User: How does this starting minibinder sit on its target, a DUF4240 domain-containing protein from Myxococcota?

Target: MLERLLRALTPEDVAGFAHIFETLHARAYRWDLWHAAYVIEGGCSDDGFTDFRSGLIGLGREVFENALRDPLTLARLSGDSAFSQEGMRYAARRAYERITGRRLAVDVARAIEPAGEQLDEEVFLRKYAELERRFGPR

Starting design: MSEAEIFEELDKIPGLSIHSISRKGNKIYVTLYSKATDSYEDYVMDADDLQILEFLIWIMELLR

Here is the predicted structure of the unmutated complex.
């Protein structure tokens, strides 16, 4: 549905959407969120964290901004909440190419490493234990 | 956001307008007009689809 909706916009607005989405992705590139993702999913690769951040953005403004402030706020969500989203990141690129016949370039700076402090596993497992209890794999 | 608020905000996105909305069971039937394509498209939406609309509205608001 998202790609269909984006195809109804102007190419300029589709490109703007893609830019904002990637900006939000970059804002969420943080160690504390990666630790939370690890705890929720029972491990989290680079690609897994990319999909987690897409899912987080898709949950909306309030959830996203609260999670950036403190990942423990995710414990407020329903126990059946899904955080990982594949393909959402590319919907605007596909819509842009469909409208214009050209590839979309998105120029958003990407950090080499996540922001914040990387914690030892023992430390972040204790810190995010509530998320593990609520959402963790069995 | 409420369902009513979501469709109110969706109608404010420049170049889009809601042509019709109707409800049957747990489904919402929406026809959107796009100025960019000069065309009408029909959508059948559930609660998960409404979340996608909230997300679209949020990102478009940030763009403005």
């Amino acid at each position: 549905m998202l790609e269909r909706l984006l195809r109804a916009l102007t190419p300029e607005d589709v490109a703007g959407f893609a830019h904002i989405f990637e900006t939000l992705h970059a804002r969420a590139y943080r160690w504390d969120l990666w630790h939370a993702a690890y705890v929720i999913e029972g491990g989290c690769s680079d690609d897994g964290f990319t999909d987690f951040r897409s899912g987080l953005i898709g949950l909306g403004r309030e959830v996203f901004e609260n999670a950036l402030r403190d990942p423990l706020t995710l414990a407020r969500l329903s126990g059946d909440s899904a955080f990982s989203q594949e393909g959402m990141r590319y919907a605007a690129r596909r819509a842009y190419e469909r409208i214009t016949g050209r590839r979309l370039a998105v120029d958003v700076a990407r950090a080499i490493e996540p922001a914040g402090e990387q914690l030892d596993e023992e430390v972040f497992l204790r810190k995010y234990a509530e998320l593990e209890r609520r959402f963790g794999p069995r | 956001m409420s369902e009513a608020e979501i469709f109110e905000e969706l109608d404010k996105i420049p170049g889009l307008s809601i042509h019709s909305i109707s409800r049957k069971g747990n489904k919402i039937y929406v026809t959107l007009y796009s100025k960019a394509t000069d065309s009408y498209e029909d959508y059948v939406m559930d609660a998960d689809d409404l979340q996608i609309l909230e997300f679209l509205i949020w990102i478009m608001e940030l763009l403005r």

Advisor: The binder's second helix lies along a largely hydrophobic surface around target F17, I20, F21 and I57. Its strands meet the target's N-terminal segment, where binder E41 forms a salt bridge with target R4. All structures and effects on binding here are computed predictions, not measurements.

User: What does S34→K/L63→V do to the binder?

Advisor: S34, on the second strand, hydrogen-bonds to the backbone of target A8, while L63, on the second helix, touches target D13 and G16. This design scores below the start. Lysine loses the hydrogen bond and valine reaches only G16, so either could be responsible.

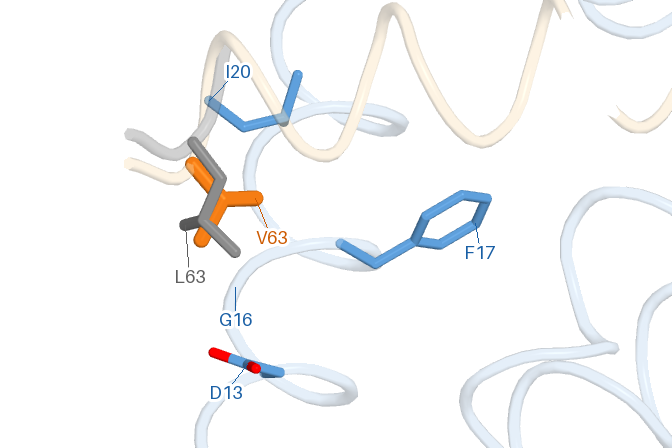
L63→V beside target D13, G16 and I20, with the old side chain gray, the new one orange and target residues blue. The close-ups each come from a single predicted structure, whose polar contacts are dashed; only those that persist from model to model count as bonds in the text.

User: And I13→F/L16→M?

Advisor: Loop residue I13 grazes target L9, and L16, on the first strand, rests against target A8 and L9. The pair is expected to hurt. Phenylalanine meets L9 more fully and methionine keeps both partners, but contacts elsewhere with target T10 and D13 disappear, perhaps outweighing the gain.

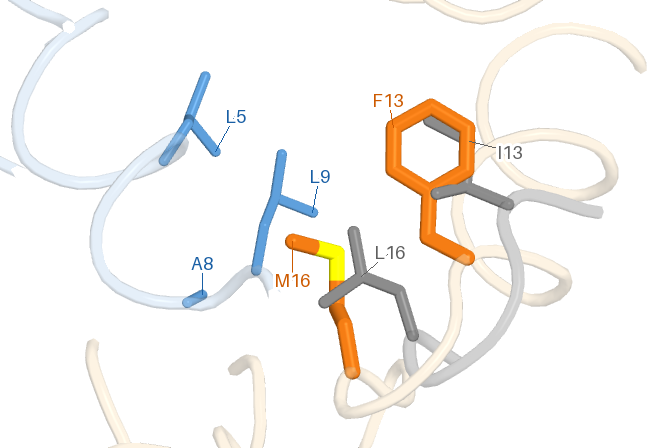
I13→F/L16→M near target L5, A8 and L9.

User: What about Y43→F/M45→F?

Advisor: On the third strand, Y43 covers target M1, R4 and L5, and M45 touches M1. This design scores above the start and becomes the current lead. Both phenylalanines keep those partners, and binder E41 gains a salt bridge to target R7. Nonpolar rings may suit this patch, though neither mutation can be credited alone.

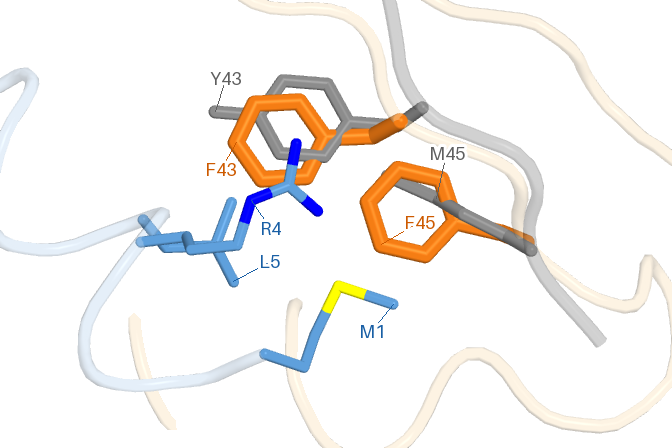
Y43→F/M45→F against target M1, R4 and L5.

User: Building on that, how does L16→F/Q51→R fare?

Advisor: L16 now touches target A8, while Q51, on the second helix, contacts target L59 and hydrogen-bonds to the backbone of target G58. The result is a poorer predicted binder. Phenylalanine adds target L9, but arginine loses the hydrogen bond and most of the L59 contact, a possible cause.

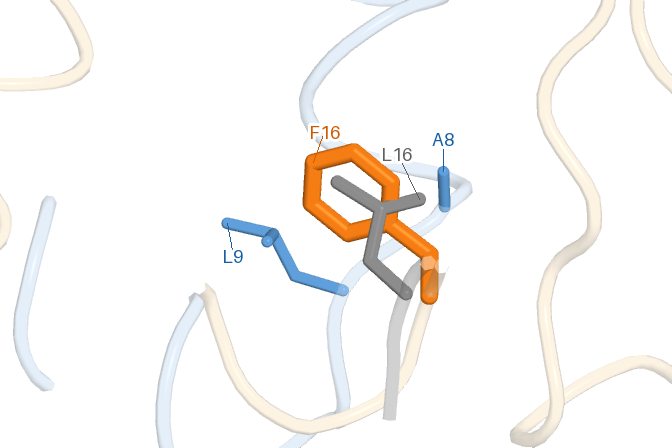
L16→F beside target A8 and L9.

User: What happens with F55→M/W58→L?

Advisor: Both sit on the second helix, F55 against target L2, F17, F21, I57 and G58, and W58 against target L24, I57, G60, R61 and F64. The design scores about level with the current lead, which stays. Methionine keeps all but L2, while leucine retains only R61, suggesting that much of the aromatic packing is dispensable.

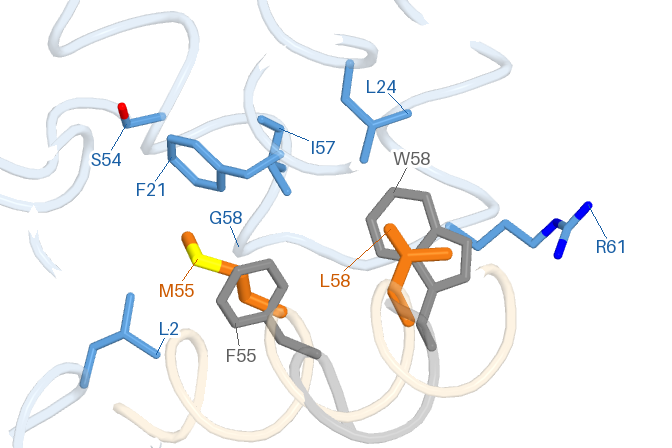
F55→M/W58→L among target F21, L24, I57 and R61.

User: And L56→G/L63→K?

Advisor: On the same helix, L56 touches target F17, and L63 meets target D13 and G16. This is a far poorer predicted binder. Lysine gains a salt bridge to D13, but glycine scarcely reaches F17. It may leave a cavity and loosen the helix, although the mutations are not tested separately.

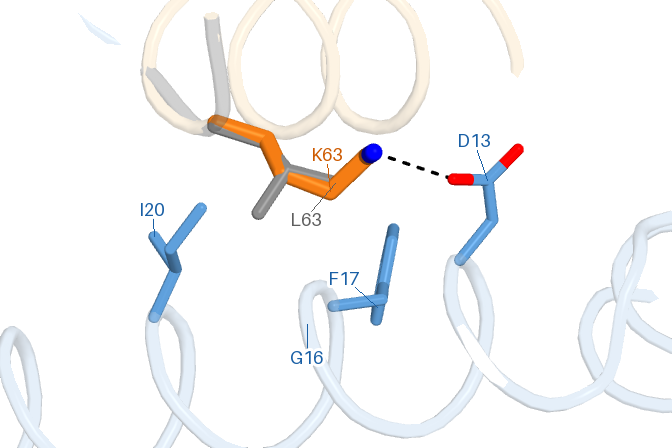
L63→K near target D13, G16 and I20.

User: What does W58→A do alone?

Advisor: W58 spans target L24, I57, G60, R61 and F64. The design scores far below the current lead. Alanine makes no lasting target contact. Since the tolerated leucine still reached R61, some foothold here seems to matter.

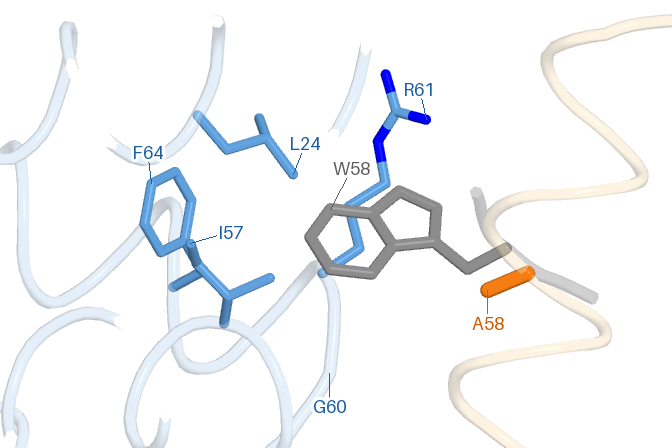
W58→A facing target L24, I57, R61 and F64.

User: How about F43→I/Q51→L?

Advisor: F43 lies over target M1, R4 and L5, and Q51 touches target L59 while bonding to the backbone of target G58. These mutations are expected to hurt. The packing partners remain, but leucine cannot make that hydrogen bond, and binder S34 shifts its own from target A8 to R7. Either change, or losing the ring, could contribute.

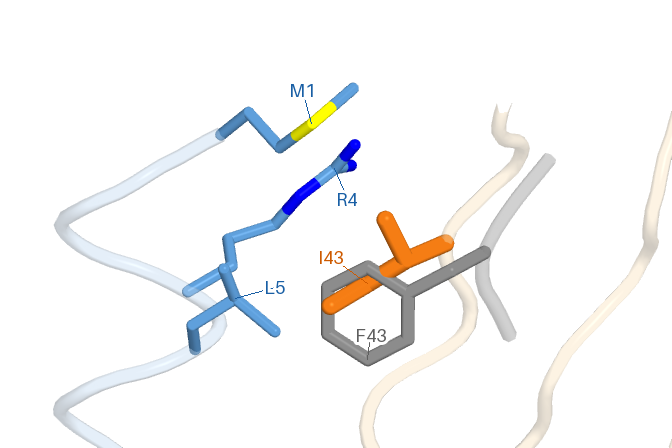
F43→I beside target M1, R4 and L5.

User: And F55→V/W58→E?

Advisor: F55 nestles by target F17, F21 and G58, and W58 stretches from target L24 to R61. Predicted binding is essentially unchanged, and the current lead stays. Valine touches only G58, while glutamate leans on R61 and hydrogen-bonds to its backbone. Reaching R61 again appears more important than having a ring.

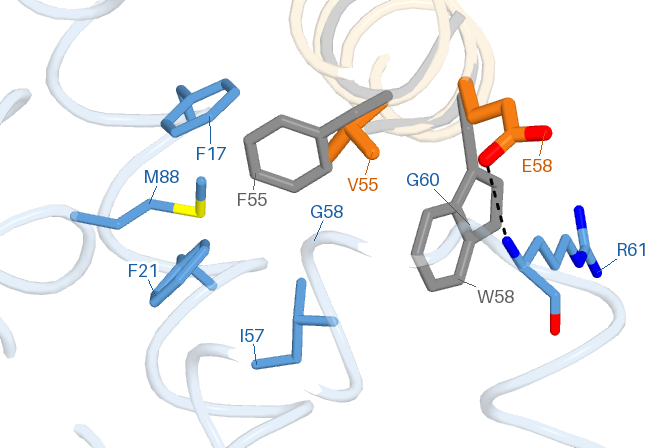
F55→V/W58→E near target F17, F21, G58 and R61.

User: What comes of G15→W/F55→Y?

Advisor: Loop residue G15 just brushes target A8, and F55 occupies the patch around target F17, F21 and G58. This design scores below the current lead. Tryptophan reaches target T10, tyrosine trades G58 for target M88, and binder L16 loses A8. The loop may need glycine's flexibility, or the hydroxyl may fit poorly among nonpolar neighbors.

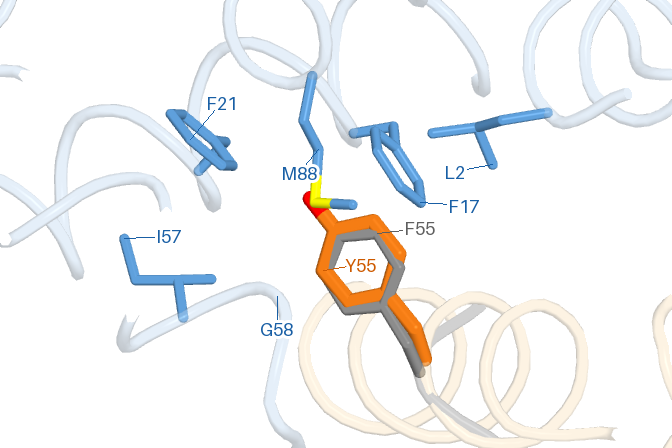
F55→Y among target F17, F21, G58 and M88.

User: What about L56→F?

Advisor: L56 contacts only target F17. The mutation gives a better predicted binder, which becomes the current lead. Phenylalanine keeps F17 and adds target L5 and L9, probably filling hydrophobic space that leucine leaves open.

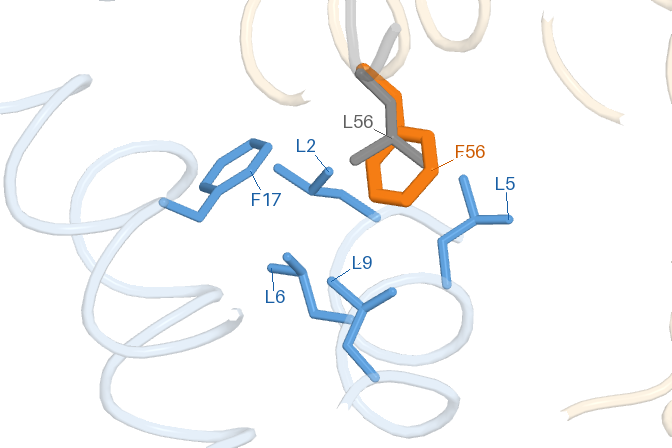
L56→F beside target L5, L9 and F17.

User: From there, what does S34→N/E41→D do?

Advisor: S34 bonds to the backbone of target A8, while E41, on the third strand, lies along target R4 and pairs with its charge. The design scores far below the current lead. Asparagine bonds to the backbone of target R7 instead, and the shorter aspartate keeps the salt bridge without the packing. Both may disturb a close fit.

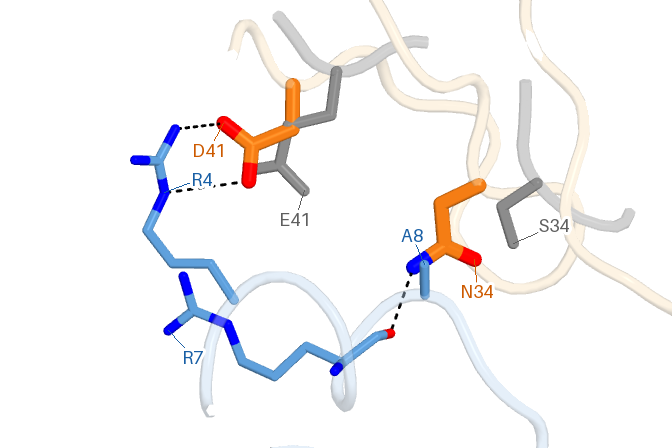
S34→N/E41→D near target R4, R7 and A8.

User: And S34→R by itself?

Advisor: S34 sits against target A8, hydrogen-bonded to its backbone. This mutation is expected to hurt greatly. Arginine bonds to the backbone of target R7, and binder A36 loses target T10, as in the asparagine design. A larger side chain probably displaces the neighboring loop.

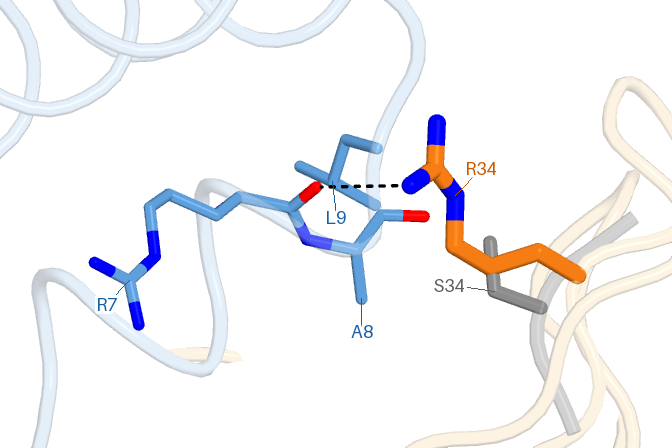
S34→R beside target R7, A8 and L9.

User: How does F43→Y/F55→V compare?

Advisor: F43 covers target M1, R4 and L5, and F55 touches target L2, F17, F21, I57, G58 and M88. The design roughly ties with the current lead and is not kept. Tyrosine adds a hydrogen bond to R4's backbone, while valine retains only I57 and G58. Binder F56 and I59 pick up target L2 and F21, respectively, perhaps compensating.

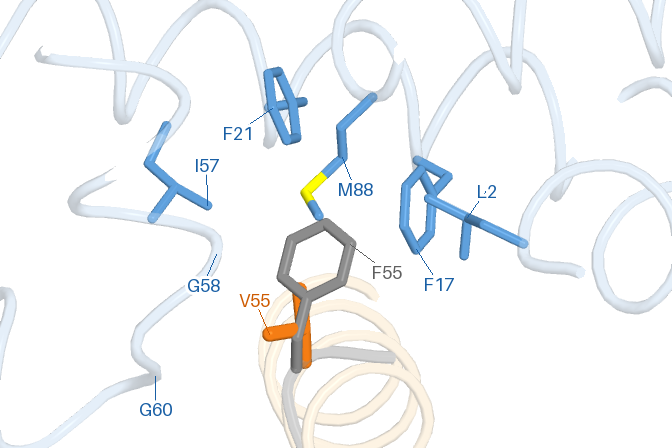
F55→V among target F17, F21, I57 and G58.

User: What about Q51→F/R64→A?

Advisor: Q51 now touches target L59 and bonds to its backbone, while the binder's terminal R64 has no stable target contact. Predicted binding hardly moves, so the current lead stays. Alanine is likewise unengaged, and phenylalanine rests on L59, where its broad face may offset the lost hydrogen bond.

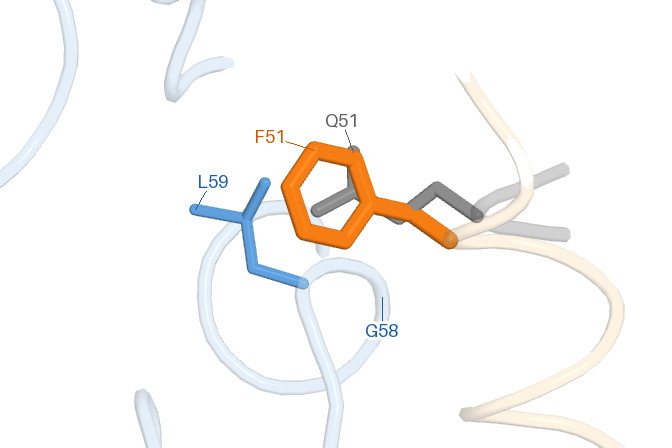
Q51→F beside target G58 and L59.

User: And I52→L?

Advisor: I52, on the second helix, meets target M1 and L2. The mutation is expected to make little difference and is not carried forward. Leucine touches the same residues, so either shape seems to serve.

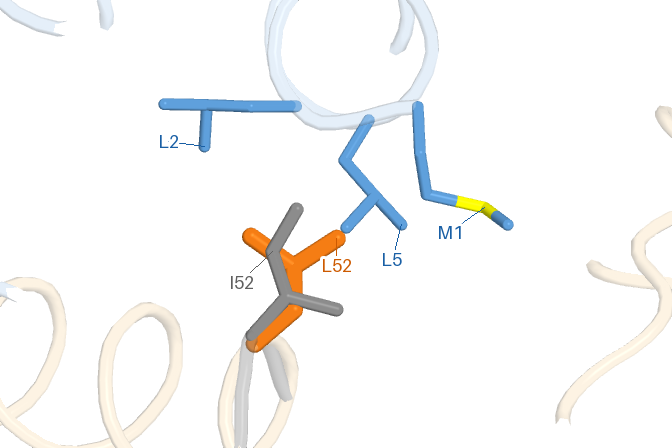
I52→L near target M1, L2 and L5.

User: What does L32→I/S34→A do?

Advisor: On the second strand, L32 skims target L5, and S34 bonds to the backbone of target A8. This is a poorer predicted binder. Isoleucine stays peripheral, while alanine touches A8 without the hydrogen bond. Serine's hydroxyl probably matters as well as its size, though isoleucine could share the blame.

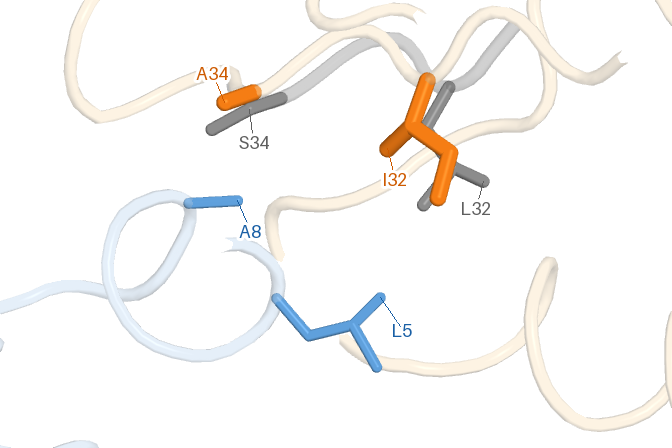
L32→I/S34→A beside target L5 and A8.

User: How about L53→M/F56→Y?

Advisor: On the second helix, L53 grazes target L5, and F56 contacts target L5, L9 and F17. The design scores below the current lead. Methionine settles against L5, while tyrosine adds target L6 and a hydrogen bond to L5's backbone. These gains do not explain the decline, though burying a hydroxyl can be costly.

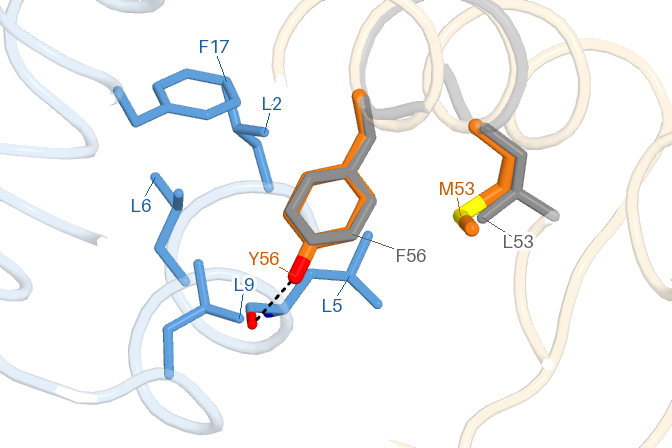
L53→M/F56→Y among target L5, L6, L9 and F17.

User: And L16→Y/Q51→N?

Advisor: L16 touches target A8 and L9, and Q51 contacts and hydrogen-bonds to target L59. The pair is expected to hurt. Tyrosine adds a bond to the backbone of target L5, but asparagine loses L59 and only brushes target G58. Asparagine may be too short, or tyrosine too bulky.

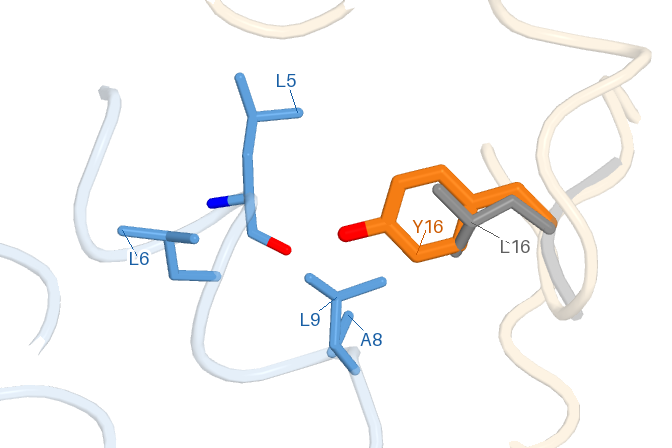
L16→Y near target L5, A8 and L9.

User: Which design comes out best, and what does this target want?

Advisor: The best carries Y43→F/M45→F/L56→F and is a far better predicted binder than the start, with a confidently modelled interface.

Final design: MSEAEIFEELDKIPGLSIHSISRKGNKIYVTLYSKATDSYEDFVFDADDLQILEFFIWIMELLR

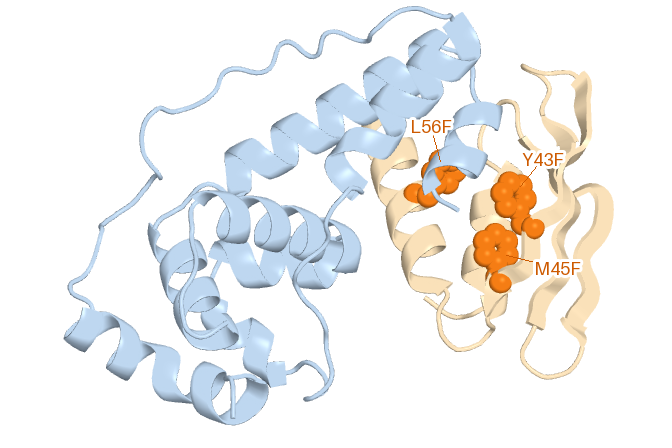
The final complex, with the target pale blue, the binder pale orange and the side chains from Y43→F/M45→F/L56→F as orange spheres.

The predictions favor a hydrophobic center, with binder F56 spanning target L5, L9 and F17, and binder F43 and F45 together covering the target's N-terminus. At the edge, they favor the small, hydrogen-bonding S34 against target A8. Binder L16, E41 and L63 are worth keeping, though that evidence comes only from paired mutations.

Binder position 58 appears to need a side chain that reaches target R61. Position 55 tolerates methionine or valine in the combinations tried, 52 accepts leucine, and 51 does best with glutamine or phenylalanine against target L59.

The predictions argue against replacing S34 or trimming position 58 to alanine and, less directly, against glycine or tyrosine at 56. Extra contacts or hydrogen bonds alone do not ensure a better predicted binder.